A tryptophan on one helix of the target, an ASCH domain-containing protein from Actinomycetes, is the most distinctive residue of a site that also includes leucines, glycines and several charged side chains.

Target sequence: MLFDRAAIEGLAAGRVTVAFRRWDAPRVRPGSRMRTAAGVVEVTSVDEVATVTDEDARAAGYESAAKMPDRGSGRLYRIGLRVAGPDPRIALRETADLTDDDRAEIGAALWRMDRVAEVPWTGAFLRLIADNEAVRAVELAERVGLARDVFKRRVRRLKELGLTESLEVGYRLSPRGRAFLEGGDV

The starting design is a 65-residue, three-helix minibinder: MSEEEEMKEFAKKVLEYFEKKGDKKKAEIAREIIENGYRPKHSAAYLFWFVEQEYWSYLLEKKKQ

A model of the two together, with the target as the first chain:
Amino acid sequence: MLFDRAAIEGLAAGRVTVAFRRWDAPRVRPGSRMRTAAGVVEVTSVDEVATVTDEDARAAGYESAAKMPDRGSGRLYRIGLRVAGPDPRIALRETADLTDDDRAEIGAALWRMDRVAEVPWTGAFLRLIADNEAVRAVELAERVGLARDVFKRRVRRLKELGLTESLEVGYRLSPRGRAFLEGGDV
Amino acid sequence: MSEEEEMKEFAKKVLEYFEKKGDKKKAEIAREIIENGYRPKHSAAYLFWFVEQEYWSYLLEKKKQ
């Protein structure tokens, strides 16, 4: 059974403890384990239900039952979930520990971005964001001499590599982005 | 020119710069990129990004003169 990013984040934080699925028959059982970006997720219960309560919808990561997508056909199952612990292989990747291949792949992608630009920018942007967390995008753009929309598009490119995070105001390096910058001692 | 060929040509310029400076470590990182590209021993691609930042800084300063 697969989880989207919002569910993964909720599972990791302990906010999400259930999921709902429509199946013709159960596809998991209590004790089933799945390797996910949140770690090893264990099924604690599987119950057929007629409806989703608002309390259960909130435990699934939704504001209310009315806000939950209800897609597909078949019987509605309430699946209890917990994070049972780190999978040694998955946990290493998800603590932002980069492999040598990850580091090389990121470096090559950053080079591709810089080679087509009039002025190389990826290093300057990553360092700027690292030193100026939660600073407004318009202020950061002024510091690098770019229009705000150009600056934001470039930061989105870095976000797509998993190196930055958007905040309510401004940005910060993700754990992956910080690990990338801190691993290079030449 | 392909992306791989562009990377190799760029790395040759980086290699020449650090050889003239006598920086054997950074020169070797550039040489690895020239010989192997992105694929074998890709840890050099990671280190090369840091090495190229210094070369880019040199080019930008040279332009101001």

All structures, and the direction of every change in binding, are computed predictions without experimental confirmation. Each step modifies the reference, meaning the best design so far. Residues numbered up to 65 here belong to the binder, and those from 100 onward to the target.

## Step 1: K26L

Lys26, in binder helix 2, only grazes the target's Val186. Replacing it with leucine is expected to reduce affinity sharply. No reliable bound arrangement emerges, a result that so marginal a contact does not explain.

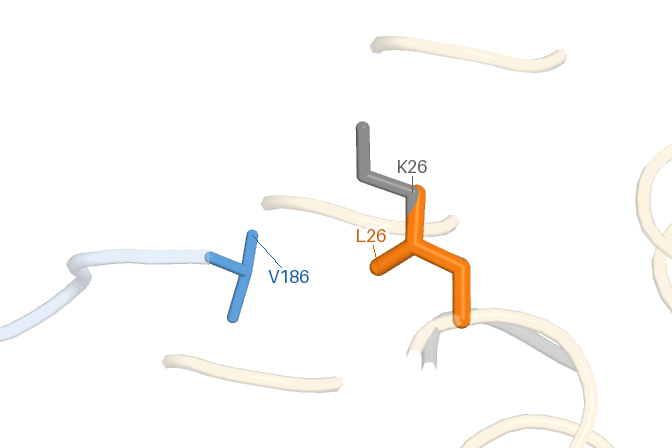
K26L overlaid on the reference pose near Val186, with the old side chain gray, the new one orange and target residues blue. Each close-up shows one of several predicted models, with close polar atoms joined by dashes; the text follows the consensus of the predictions, so the two can differ.

## Step 2: H42V+W49N

Loop residue His42 has no steady partner, while Trp49 in helix 3 lies against Leu110, Gly123, Leu126, Phe180 and Leu181 and hydrogen-bonds to Thr122. The variant is a much poorer predicted binder and cannot be placed with confidence. A small, polar asparagine probably cannot fill this hydrophobic pocket, although H42V may contribute.

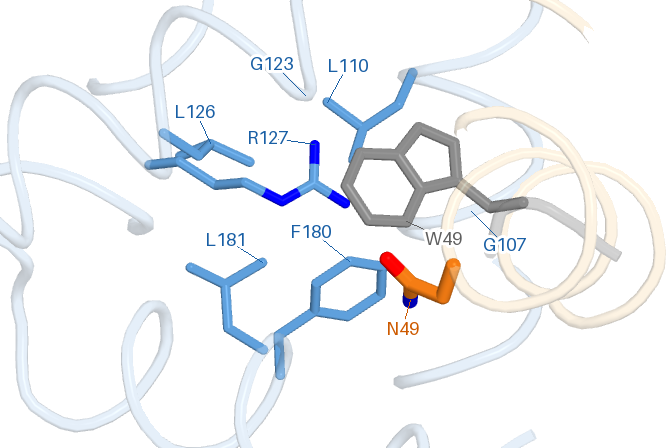
W49N overlaid on the reference pose among target residues including Leu110, Leu126 and Phe180.

## Step 3: Y46E+W56L

In helix 3, Tyr46 contacts Arg103 and both touches and hydrogen-bonds to the backbone at Phe180, Gly183 and Gly184; Trp56 rests on Pro120. The pair is expected to reduce affinity. Leu56 still reaches Pro120, but Glu46 keeps only Arg103 and sits near Asp100, suggesting a cost from lost hydrogen bonds and charge repulsion.

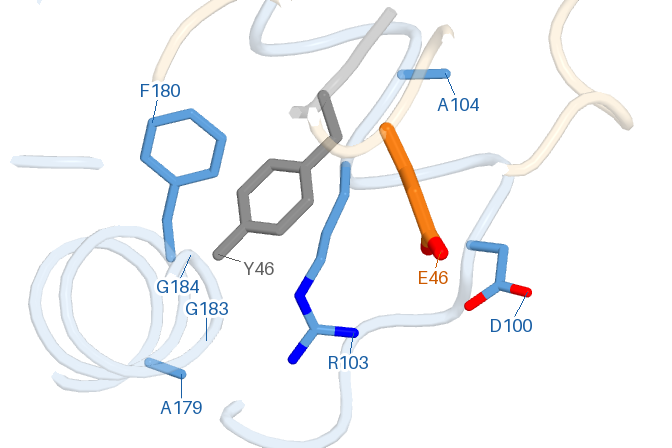
Y46E with the target's Asp100, Arg103, Phe180, Gly183 and Gly184.

## Step 4: W56V+L60W

Trp56 and Leu60, a turn apart on helix 3, meet Pro120 and Val119 of a target loop. Moving the tryptophan outward gives a poorer predicted binder. Its placement is uncertain; perhaps bulk at position 60 cannot replace a ring at 56.

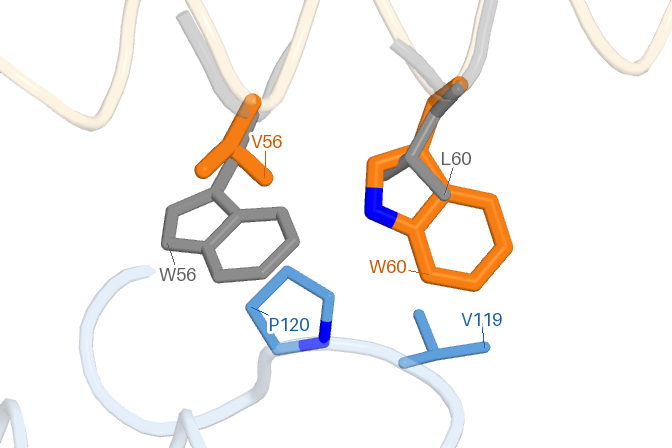
W56V+L60W overlaid on the reference pose beside Val119 and Pro120.

## Step 5: M7F+S43N

Met7 in helix 1 leans on the target's Trp111, and loop residue Ser43 brushes Asp100. These substitutions are expected to reduce affinity. Phe7 still meets Trp111 and Asn43 has no stable contact, leaving the cause unclear.

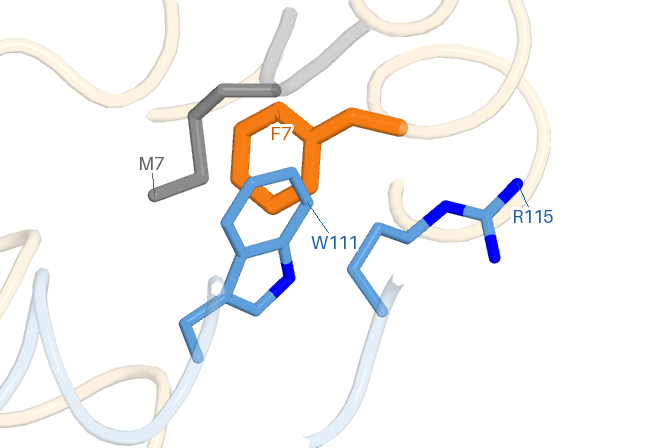
M7F beside the target's Trp111 and Arg115.

## Step 6: E52S

Glu52 in helix 3 sits close to the target's similarly charged Asp114. Serine here is expected to enhance affinity, and the variant replaces the starting design as the reference. Ser52 lightly touches Trp111, Trp49 and Trp56 now pack against that ring, and Gln53 hydrogen-bonds to Asp114. Removing the repulsion probably lets the helix settle closer.

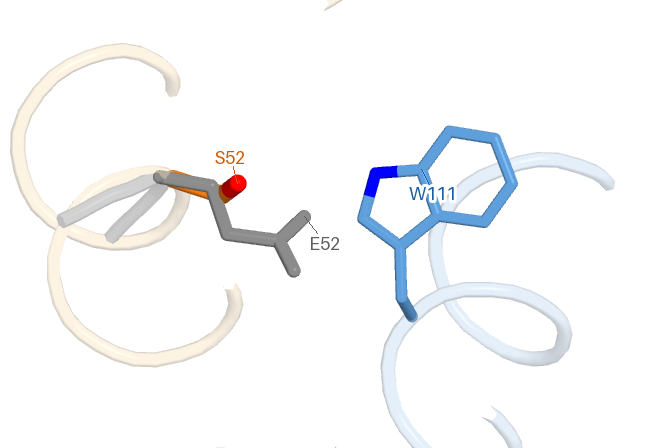
E52S beside the target's Trp111.

## Step 7: F10V+K26M

Phe10 in helix 1 contacts Trp111, and Lys26 now rests against Val186. The result is a far poorer predicted binder. Met26 retains Val186, but Val10 has no steady contact and Leu47 loses Gly184. Lost aromatic packing is a plausible cause, though both variants lacking Lys26 fare badly.

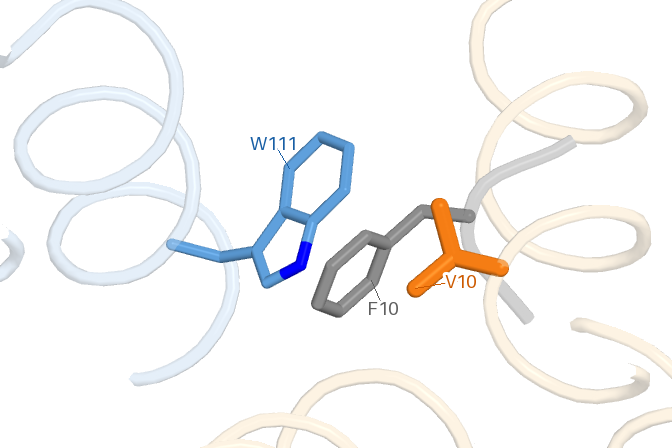
F10V beside the target's Trp111.

## Step 8: Y46F+F48D

Tyr46 hydrogen-bonds to the target backbone around Gly183, while Phe48, also in helix 3, adjoins Trp111. Changing both is expected to reduce affinity greatly, and no dependable complex is modelled. Removing the tyrosine hydroxyl, placing a charge against Trp111, or both could be responsible.

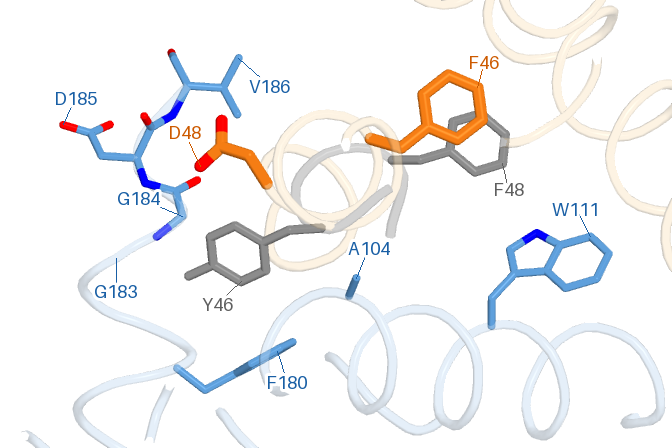
Y46F+F48D overlaid on the reference pose near Trp111, Phe180, Gly183 and Gly184.

## Step 9: W49M+F50Y

Trp49 fills the hydrophobic pocket, and neighboring Phe50 contacts Phe180, Leu181 and Gly184. This variant is a poorer predicted binder. The binder shifts: Met49 touches only Gly107, while Tyr50 leaves Leu181 and hydrogen-bonds to Arg103 and the Phe180 backbone. The new bonds apparently do not compensate for the vacated pocket.

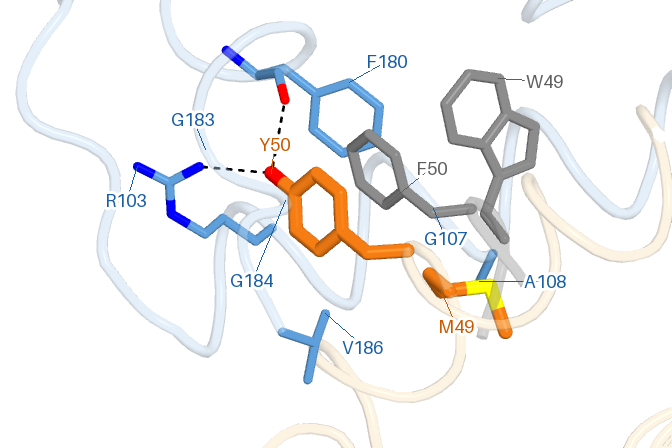
W49M+F50Y with target residues including Arg103, Gly107 and Phe180.

## Step 10: Y38F+S57A

Neither loop residue Tyr38 nor Ser57 in helix 3 consistently touches the target in the reference. Together the substitutions are expected to enhance affinity, and both are carried forward. Phe38 packs against Ala108, Tyr46 gains a hydrogen bond to Arg103, and Ala57 has no steady partner. A less polar ring may suit Ala108 and alanine may stabilize the helix, but their effects cannot be separated.

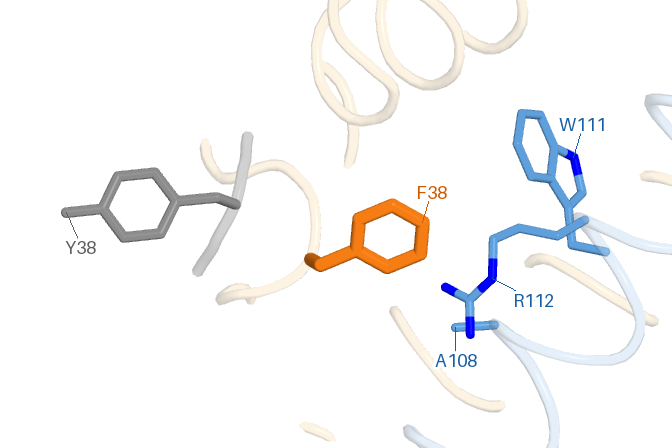
Y38F near the target's Ala108, Trp111 and Arg112.

## Step 11: H42A+W56F

His42 now touches Asp100 and hydrogen-bonds to Asp101, while Trp56 spans Trp111, Asp114, Arg115 and Pro120. The smaller residues make a much poorer predicted binder. Ala42 retains only Asp100, and Phe56 only Asp114 and Pro120. Phe38 also loses Ala108, and Trp49 a hydrogen bond to Asp114, so either substitution may loosen the wider interface.

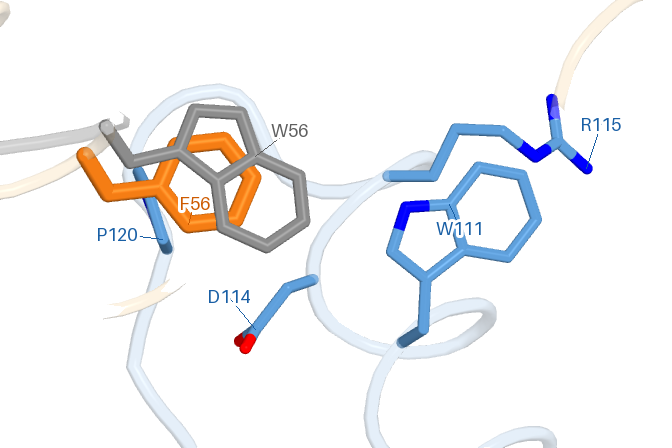
W56F with the target's Trp111, Asp114, Arg115 and Pro120.

## Step 12: W49Y+W56F

Trp49 occupies its pocket with hydrogen bonds to Asp114 and Thr122, and Trp56 reaches from Trp111 to Pro120. Replacing both is expected to reduce affinity. Tyr49 bonds to Thr122 and the Gly123 backbone but gives up Asp114, Leu126 and Leu181. Phe56 and Phe48 lack contact with Trp111, and this thinner packing may account for the decline.

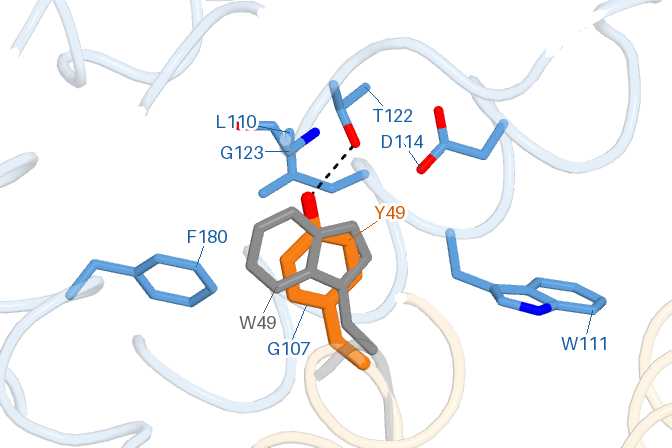
W49Y among target residues including Leu110, Thr122, Gly123 and Phe180.

## Step 13: W49L

Only Trp49 changes, with its pocket contacts and its hydrogen bonds to Asp114 and Thr122. Leucine yields a far poorer predicted binder with no well-defined position on the target. Hydrophobicity alone seems insufficient: the pocket probably needs a broad ring, a hydrogen-bonding group or both.

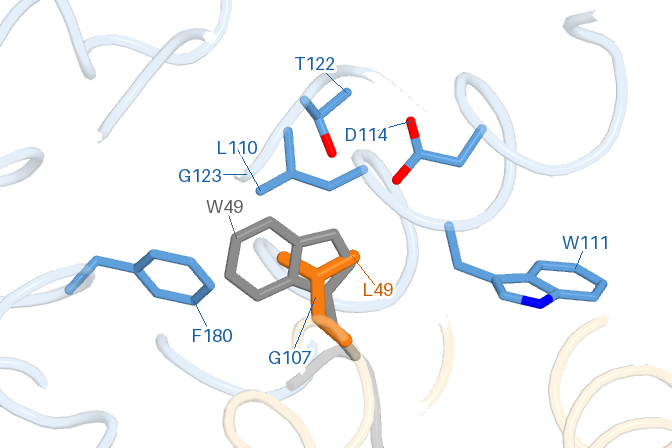
W49L with target residues including Leu110, Asp114, Thr122 and Phe180.

## Step 14: M7I+W49Y

Met7 lies against Trp111, and Trp49 sits in the pocket lined by Leu110 and Phe180. This combination is a better predicted binder and becomes the reference. Ile7 keeps the Trp111 contact. Tyr49 packs against Gly107, Leu110, Trp111 and Phe180, again bonding to Thr122 and the Gly123 backbone. The contrast with step 12 points to retaining Trp56, adding Ile7 or both, without showing that tyrosine itself surpasses tryptophan.

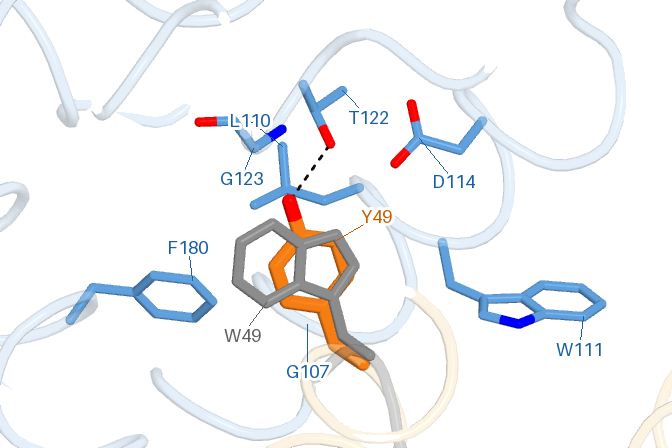
W49Y with target residues including Gly107, Trp111, Thr122 and Gly123.

## Step 15: F38M+S52F

Phe38 touches Ala108 and Trp111, and Ser52 now hydrogen-bonds to Trp111. The substitutions are expected to reduce affinity substantially. Met38 keeps only Ala108. Phe52 contacts Trp111 without the hydrogen bond, while Phe48, Tyr49 and Trp56 all lose that ring, suggesting that bulk at 52 crowds them out.

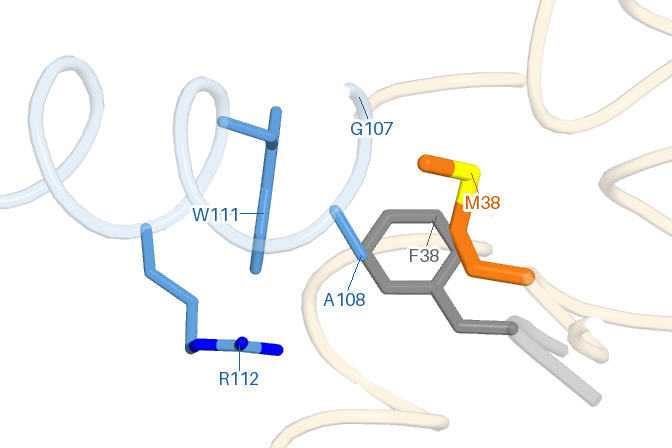
F38M near the target's Gly107, Ala108, Trp111 and Arg112.

## Step 16: F38Y+E61K

Phe38 rests on Ala108 and Trp111, whereas Glu61, late in helix 3, has no lasting target contact. The variant is a much poorer predicted binder. Tyr38 preserves the packing and adds hydrogen bonds to the Gly107 and Ala108 backbone, and Lys61 remains unengaged. These contacts do not explain the decline; desolvating the hydroxyl or reversing the charge might.

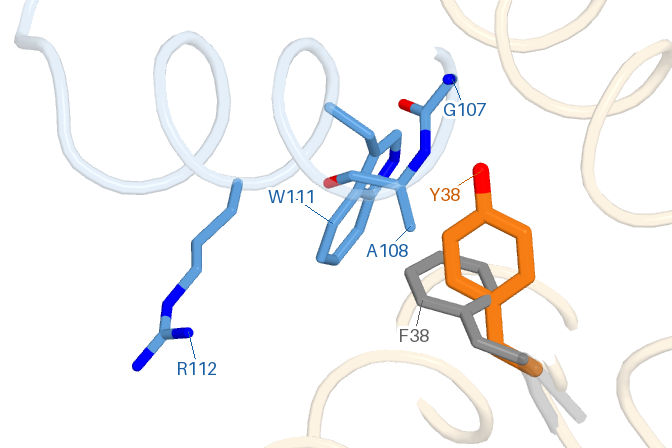
F38Y near the target's Gly107, Ala108, Trp111 and Arg112.

## Final design and target preferences

The best design comes from step 14, carries M7I+Y38F+W49Y+E52S+S57A, and is a far better predicted binder than the start, with a confidently modelled interface.

Final sequence: MSEEEEIKEFAKKVLEYFEKKGDKKKAEIAREIIENGFRPKHSAAYLFYFVSQEYWAYLLEKKKQ

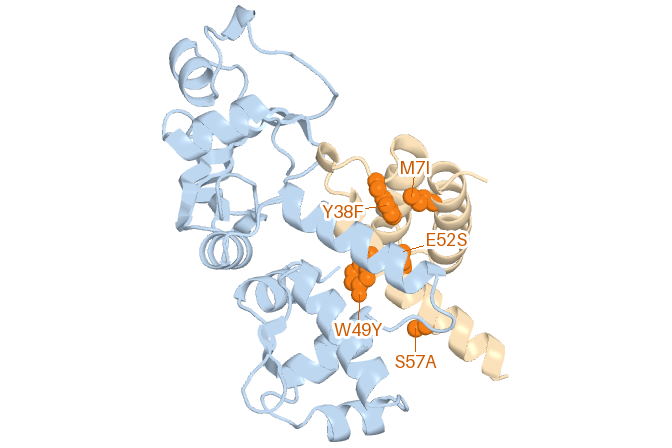
The final complex, with the target pale blue, the binder pale orange and side chains that differ from the start as orange spheres.

The predictions favor surrounding the target's Trp111 with nonpolar and aromatic side chains: Ile7, Phe10, Phe38, Phe48 and Trp56. Helix 3 carries most of the interface, with a hydrogen-bonding aromatic residue, tyrosine or tryptophan, at 49, Tyr46 against the backbone around Gly183, and Phe50 on Phe180 and Leu181. Position 52 does best with a small, uncharged serine, and Lys26 appears worth keeping despite its modest contact.

The predictions disfavor acidic residues near the target's Asp100 or Asp114, nonaromatic residues at 49, bulk at 52 and smaller side chains at 10 or 56. Only K26L, E52S and W49L are tested alone, so the other preferences are inferences from paired substitutions.